The surface that the binder covers on spermidine synthase, here from Magnoliopsida, is a largely greasy patch of strands and helices, bordered by loops that carry charge. All structures and binding effects described here were computed, and none was measured.

Target sequence: MSREAHSLKIEQIIFQGKSLYQDIMVFQSSTYGKVLVLDGVIQCTERDEFAYQEMITHLPLCSIPNPKKVLVIGGGDGGVLREVSRHASVEQIDICEIDAMVVDVSKQFFPDMAVGYEDPRVTLHIGDENYSSF
Starting binder sequence: MFFLFLFLWFEKDGEYYAVLFAFRRSSISSEGIPALAEKLKKSLNFALIFLSRMSKKESREEIKKKLKKAFKAAKNLTGNEDLDKVLDEVLK

Co-folded model of the target and the binder:
Amino acid sequence: MSREAHSLKIEQIIFQGKSLYQDIMVFQSSTYGKVLVLDGVIQCTERDEFAYQEMITHLPLCSIPNPKKVLVIGGGDGGVLREVSRHASVEQIDICEIDAMVVDVSKQFFPDMAVGYEDPRVTLHIGDENYSSF
Amino acid sequence: MFFLFLFLWFEKDGEYYAVLFAFRRSSISSEGIPALAEKLKKSLNFALIFLSRMSKKESREEIKKKLKKAFKAAKNLTGNEDLDKVLDEVLK
């Protein structure tokens, strides 16, 4: 459908950088809002990120009896943290993100996802220096 | 583009731990199995070291066993036959 192809058009590159781990780009799209791109692969858009974040969070956590502690691998944009925070039984949330630039970019450009870091149960663990025995 | 839907859970001393893998937009159909397996390997190594430092230590063999079960469940849920190949690459 021609409107769908048009909606993927890049209107403006908002951020472009290279971390120790990957290329990171944020661009303004015509119909999907801001878009996060890692190593040339689209990760999420403002318009549709909620669907993925809700799916990968709630299906697992609703299948576990009364989950108490959650470890999130990746998800540095904060969207999974936002959704895990909706589970009242959870007492402790740890997120491991090796790339601090993903977290910083998400806090700057994707506040509706990065709100996940505001929950007091969340502890952020960044980078290889926390795990120097790698 | 297929979403990888994978999680692990552990029970220890009456407490339930969940490990959620947030590999959004990684696609088996578009990027190939080795790239996804490498991301999973790095994430699993990270999780194992992290868990050991938090005094919740699981052996490598226990983690491998749970991982095999999780991939079987994910394959059954999604119908994605390529998950067997991803697991084989991760366990190399």

At the middle of the patch runs the target strand K69 to I73, with the side chains of V70, L71, V72 and I73. Helix residues Y52, I56, T57, P60 and L61 lie to one side, with V80 and V84 on another helix. Acidic D39, D77 and E91 supply negative charge, K68 and K69 positive charge, and the tail from N130 to F134 adds two aromatic rings. The binder is a minibinder of 92 residues. Its starting model gave no trustworthy placement on the target, so its initial contacts are unknown. It served as the first template.

The first candidate carried F3M in a loop, with Y16Q and Y17W on the second strand. The predicted outcome of these substitutions was a gain in binding to the target, and the candidate became the template. M3 now rested against the target's Y52, Q16 made light contact with K68 and K69, and W17 lay over K69, V70 and L71. Tryptophan's broad aromatic surface probably suits that greasy stretch, though the three changes cannot be separated.

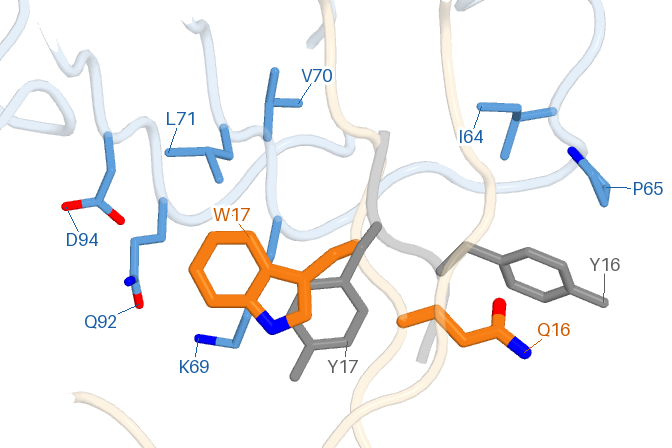
Y16Q and Y17W beside target residues K69, V70 and L71, with the old side chains in gray, the new ones in orange and the target's residues in blue. Dashes in these pictures mark polar contacts in a single prediction; the text follows the consensus of the predictions, so the two can differ.

The next candidate combined R25Q in a loop with I49A on the second helix. With both in place, the target was predicted to be engaged about as well as by the template, which was kept. R25 had held Q43 through backbone and side-chain hydrogen bonds, whereas Q25 held nothing consistently. A49 still touched Y131, as I49 had. Neighboring R24 gave up its salt bridge with D39 but gained a hydrogen bond to the backbone of Q43, which may have offset part of the loss.

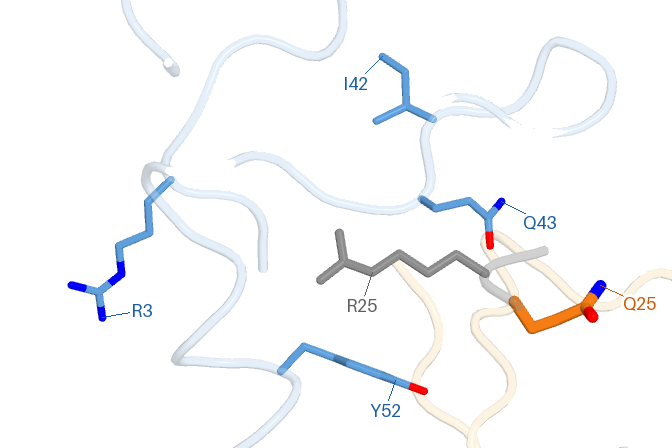
R25Q near target residues I42, Q43 and Y52.

F5L on the first strand and A18V on the second came next. The way I see it, this pair was a gain for predicted binding, and it was carried forward. F5 had made no lasting contact, while L5 settled against I56. V18 kept the backbone hydrogen bonds that A18 had shared with K69 and L71, and its side chain now reached L61 and I64. The likely reason is the extra greasy contact, which the larger valine provides at position 18.

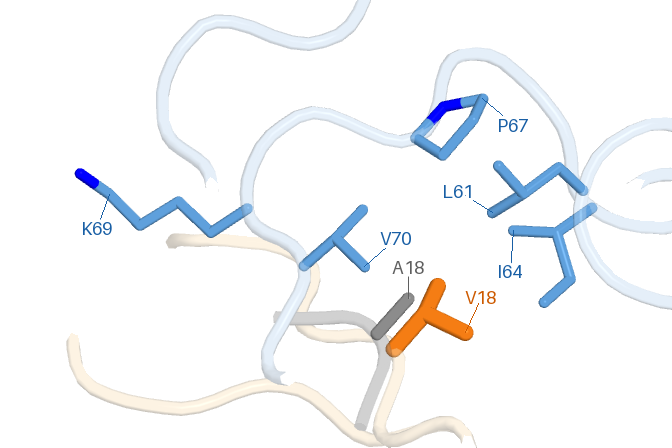
A18V near target residues L61, I64, K69 and V70.

Another candidate paired F7P on the first strand with A22R on the second. If you make F7P and A22R in this binder, predicted binding to the target goes up, and the pair entered the template. P7 kept the contact with P60 but lost the one with I64. R22 retained the backbone pairing with I73, added contacts with G75 and V80, and formed a salt bridge with D77. Arginine's positive charge opposite that aspartate is a plausible source of the gain, although F7P came with it.

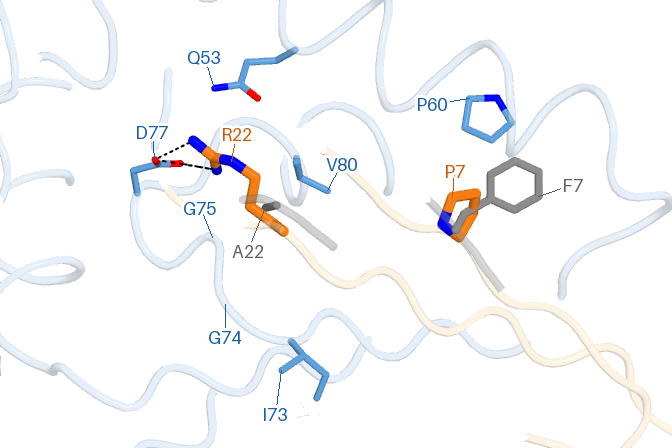
F7P and A22R near target residues P60, I73, G75, D77 and V80.

R22V and R24Y were then tried together. Their predicted outcome was a large loss of binding to the target, and the template stood. V22 kept the pairing with I73 and the contacts with G75 and V80, but not the salt bridge with D77. R24, in the adjoining loop, had bridged D39 and hydrogen-bonded Q22. Y24 instead touched Q43 and G75 and hydrogen-bonded to the backbone of G75, G76 and D77. Losing two positive charges that faced aspartates may have outweighed those new contacts.

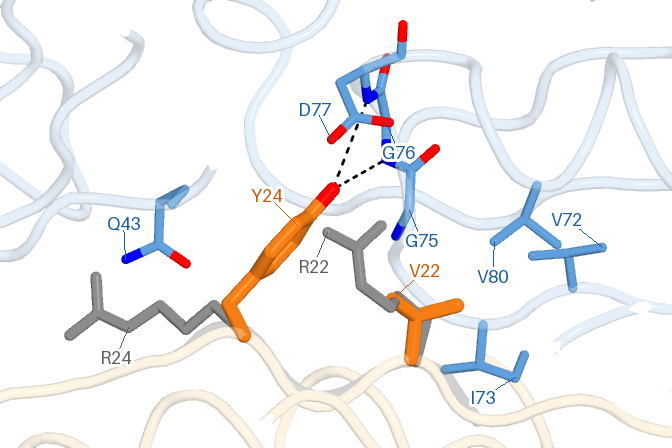
R22V and R24Y near target residues Q43, G75, G76, D77 and V80.

The following candidate held L20V and F21M on the second strand, plus R25L in the loop. With these in place, the target was predicted to be engaged far worse than by the template, which was retained. L20 had covered V70 and V72, while V20 shifted to P60 and V80 with its backbone pairing intact. M21 still met I73. L25 lost the contacts with Q43, but so had Q25 earlier, without a clear cost. The smaller valine may fill the space over V70 and V72 less well, though nothing here isolates it.

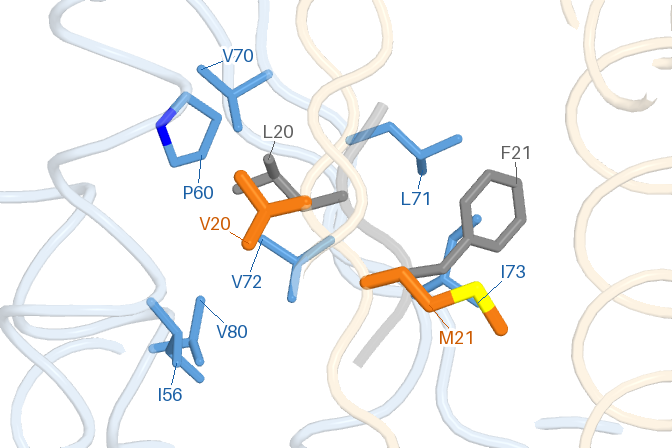
L20V and F21M near target residues P60, V70, V72, I73 and V80.

F2H in the N-terminal loop, L20S on the second strand and N45D on the second helix formed the next set. The way I see it, this was a large loss for predicted binding, and nothing was carried forward. The model gave no reliable placement, so the new contacts cannot be read. Before, F2 had no lasting contact, L20 covered V70 and V72, and N45 lightly met Y131, S133 and F134. Small, polar serine is a poor match for the valines, which may have contributed.

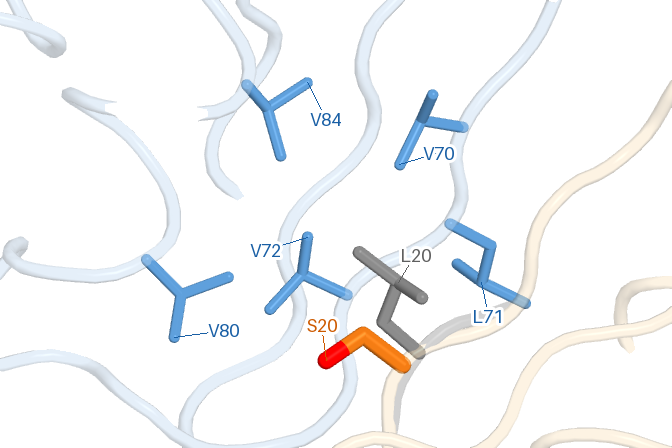
L20S near target residues V70, L71, V72, V80 and V84.

Q16E and W17Y changed neighboring residues on the second strand. If you make Q16E and W17Y in this binder, predicted binding to the target goes down, and the template did not change. Q16 had paired through its backbone with K68 and K69, but E16 made only light contact with them and I64. Y17 stayed against K69, as W17 had. The lost pairing may matter more than the attraction expected between glutamate and the lysines.

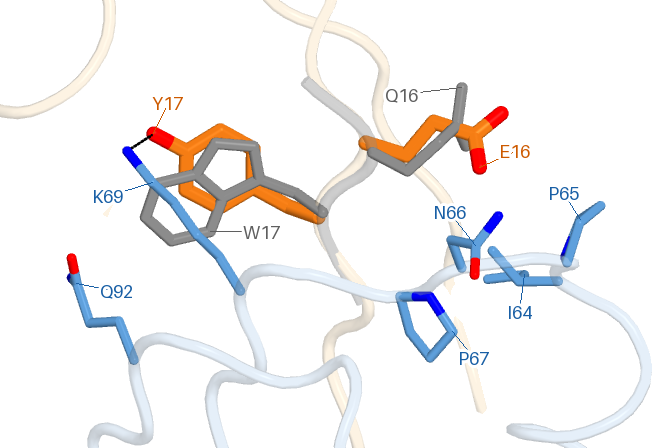
Q16E and W17Y near target residues I64, P65, K69 and Q92.

F2K was tested alone in the N-terminal loop. Its predicted outcome was a gain in binding to the target, and it joined the template. F2 had no lasting contact, and K2 only brushed Y52. Meanwhile M3 lost a backbone hydrogen bond to Y52, and R22 lost its salt bridge with D77. The contacts therefore do not explain the gain. A charged side chain may simply suit this sparsely contacted position better than a greasy one.

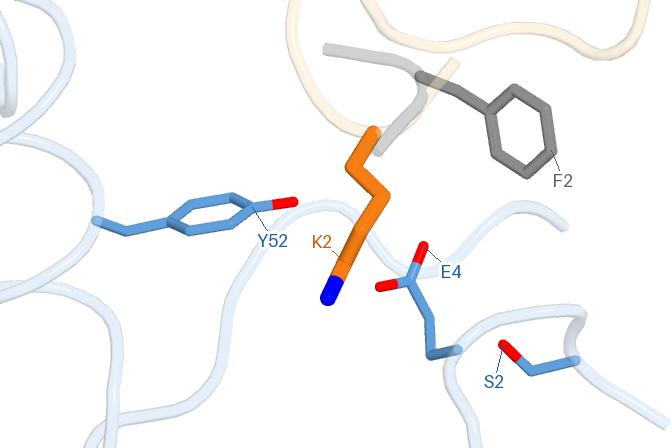
F2K near target residue Y52.

K42R, also alone, exchanged one positive residue for another on the second helix. With K42R in place, the target was predicted to be engaged far worse than by the template, which stayed in use. Neither side chain made a lasting target contact, yet the binder moved as a whole. Q16 lost its backbone pairing with K68 and K69, while W17 gained V70 and L71. The lost pairing fits the result, but the contacts do not show why so mild a substitution would cause it.

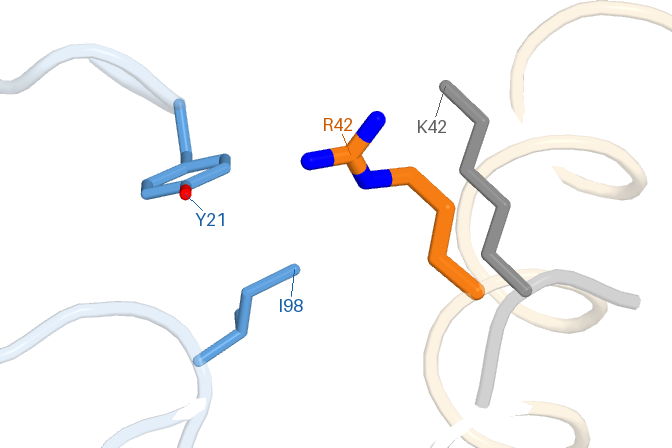
K42R near target residues Y21 and I98, with the old binder laid onto the new pose.

W17Y returned, this time with F46K on the second helix. The way I see it, the pair was a large loss for predicted binding, and it was not kept. Y17 again held K69. F46 had lain among I73, C96, Y131 and F134, whereas K46 only grazed I73, I98 and E129. R22 regained D77, without rescuing the prediction. A charged lysine is probably a poor replacement for an aromatic ring in such greasy surroundings.

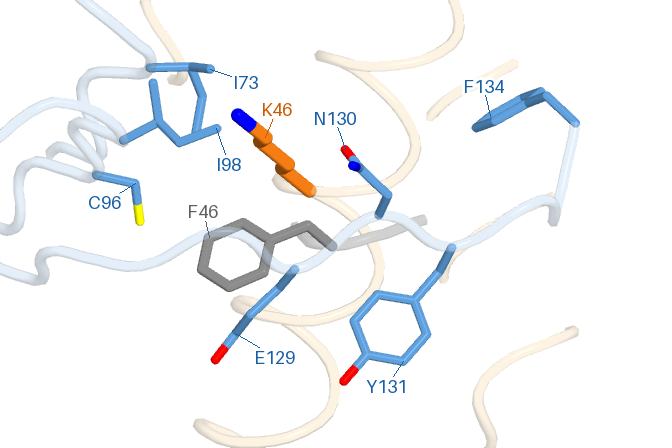
F46K near target residues I73, C96, Y131 and F134.

Another candidate joined P7K on the first strand with V18K and V19T on the second. If you make P7K, V18K and V19T in this binder, predicted binding to the target drops steeply, so the template remained. P7 had touched P60, V18 had met L61 and I64 while pairing with K69 and L71, and V19 had covered L71. No dependable placement emerged for the new version. Placing charge among greasy residues is a likely problem, but the three effects cannot be divided.

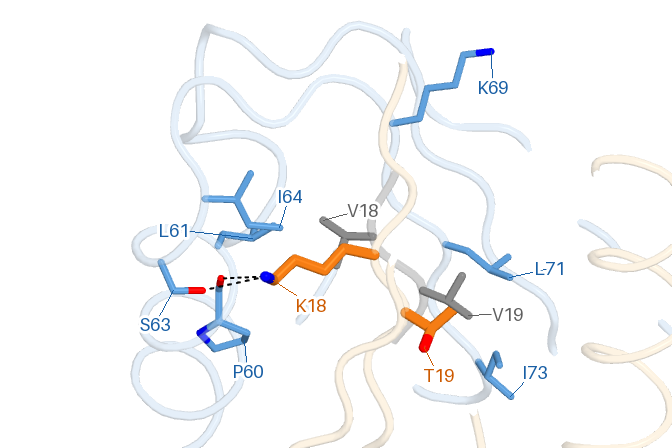
V18K and V19T near target residues L61, I64, K69 and L71.

E15W on the second strand was combined with K42Q on the second helix. The predicted outcome was a large loss of binding to the target, and neither was adopted. E15 had formed a salt bridge with K69, despite lying close to the like-charged E91. W15 kept contact with K69 but could not keep the salt bridge. Q42 lightly met Y131, the pose moved, and Q16 lost its pairing with K68. The missing charge at position 15 may have contributed, as may the change at 42.

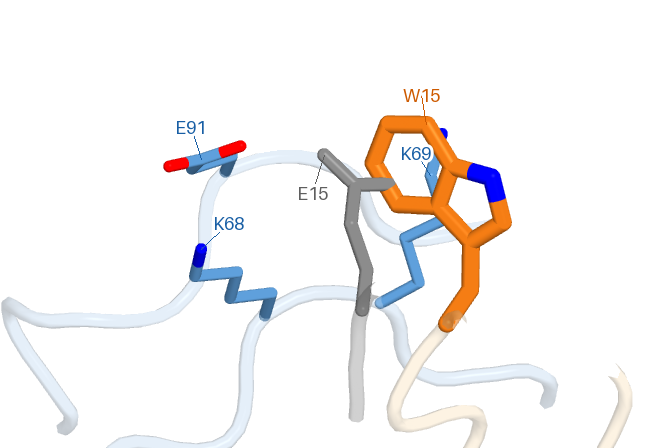
E15W near target residues K68, K69 and E91.

R22P and F46M altered the second strand and second helix together. With both in place, the target was predicted to be engaged far worse than by the template, which was left as it was. R22 had paired with I73, but P22 lost that pairing and lay against V72 and V80. M46 held I73 and C96 and reached I98, but gave up Y131 and F134. The pose shifted too. Proline commonly disrupts strand pairing, which probably hurt here, though F46M may share the blame.

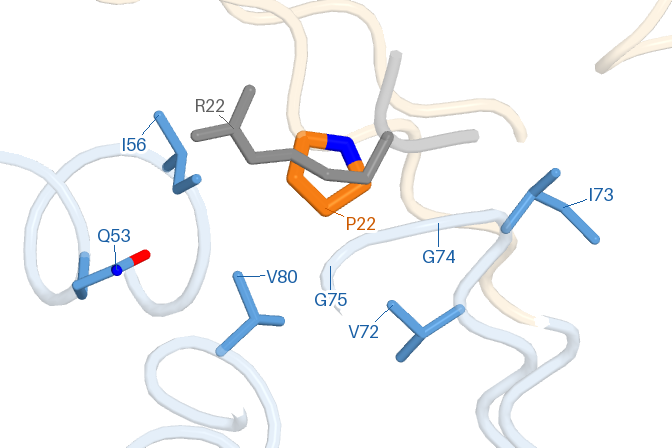
R22P near target residues V72, I73, G75 and V80.

I49N on the second helix and K57N in a loop came as a pair. The way I see it, they were a gain for predicted binding, and both entered the template. None of the old or new side chains made lasting contact with the target. Elsewhere, R22 recovered its salt bridge with D77, S26 met V41 and L36 met F134. Those contacts fit the improvement, but do not show how the asparagines would produce it.

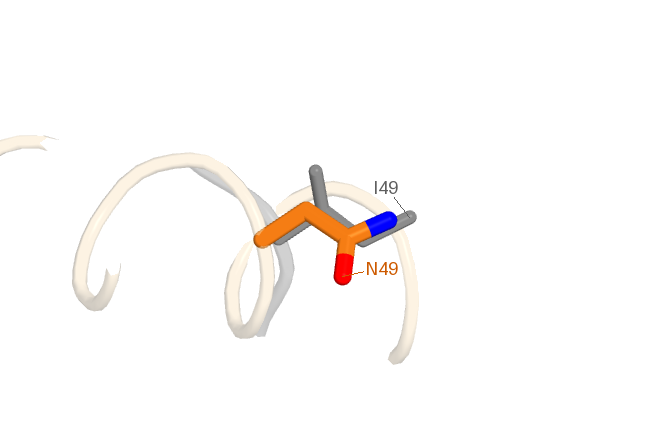
I49N on the binder, with no target residue close enough to be drawn.

W17Y was then paired with R22P. If you make W17Y and R22P in this binder, predicted binding to the target falls far, and the template was unchanged. Y17 kept K69 and added hydrogen bonds to Q92 and D94. P22 lost the pairing with I73, the contact with G75 and the salt bridge with D77, touching V72 and V80 instead. The pose also shifted. As before, proline's poor fit to strand pairing is a reasonable explanation, but W17Y was present as well.

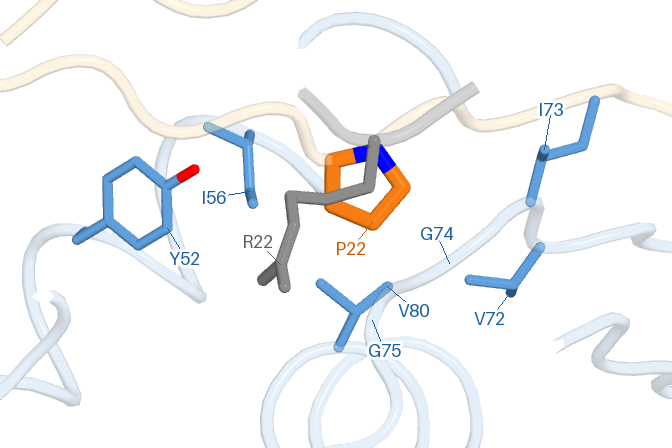
R22P near target residues V72, I73, G75 and V80.

V18Y on the second strand accompanied A47I on the second helix. Their predicted outcome was a loss of binding to the target, and the template held. Y18 kept the contacts and pairing of V18 and added V70, while I47 met L71 and I73 more firmly than A47 had. Yet L5 lost T57, and Q16 lost N66 and P67. The larger side chains may have disturbed their neighbors, so more local contact did not mean better predicted binding.

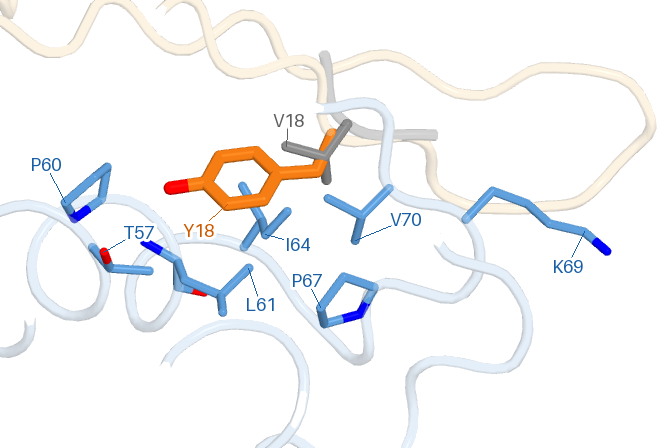
V18Y near target residues L61, I64, K69 and V70.

W17K stood alone on the second strand. With W17K in place, the target was predicted to be engaged far worse than by the template, which was kept. W17 had rested against K69, but K17 set a second positive charge beside it. Q16 also lost P67, and F21 and F23 lost F134. Repulsion between the two lysines, together with the loss of the aromatic surface, is the likely reason.

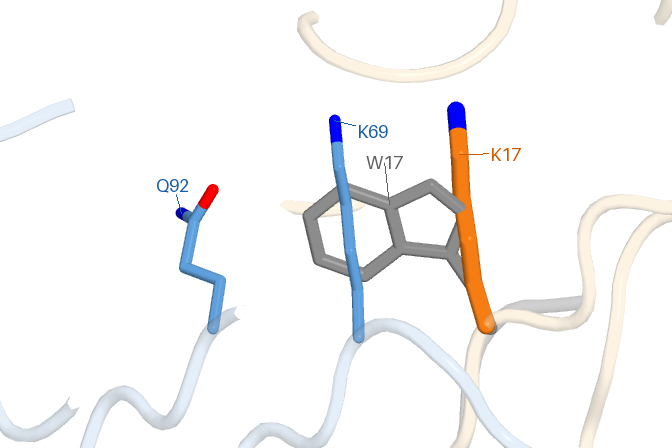
W17K near target residues K69 and Q92.

The overall best design was therefore the template formed when I49N and K57N were added, and it was predicted to bind far better than the start. It carries F2K, F3M, F5L, F7P, Y16Q, Y17W, A18V, A22R, I49N and K57N.

Final binder sequence: MKMLLLPLWFEKDGEQWVVLFRFRRSSISSEGIPALAEKLKKSLNFALNFLSRMSKNESREEIKKKLKKAFKAAKNLTGNEDLDKVLDEVLK

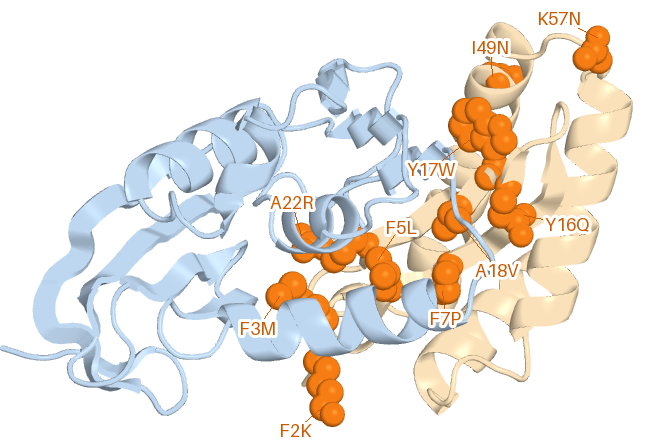
The whole final complex, with the target in pale blue, the binder in pale orange and the side chains that differ from the start as orange spheres.

The predictions favor a binder whose second strand pairs with the target strand K69 to I73, using residues 16, 18, 20 and 22. Position 16 did best with polar glutamine. Position 17 favors tryptophan: lysine failed by itself, while tyrosine lost only in company and is less certain. Position 18 suits a mid-sized greasy valine, and position 20 leucine, since smaller or polar replacements there came only in losing sets.

Charge matters at the edges. E15 faces K69, R22 faces D77 and R24 faces D39, and sets that removed these charges were mostly predicted to lose, although R22's salt bridge came and went in the template. On the second helix, F46 favors an aromatic ring among I73, C96 and Y131. K42 is best left alone, for reasons the contacts do not reveal. Asparagine at 49 and 57 and lysine at 2 were favored without a clear contact-based explanation.

The predictions advise against lysine beside K69, proline at position 22, and charged or small polar side chains facing the greasy strand. Where substitutions were tested only together, these lessons remain provisional.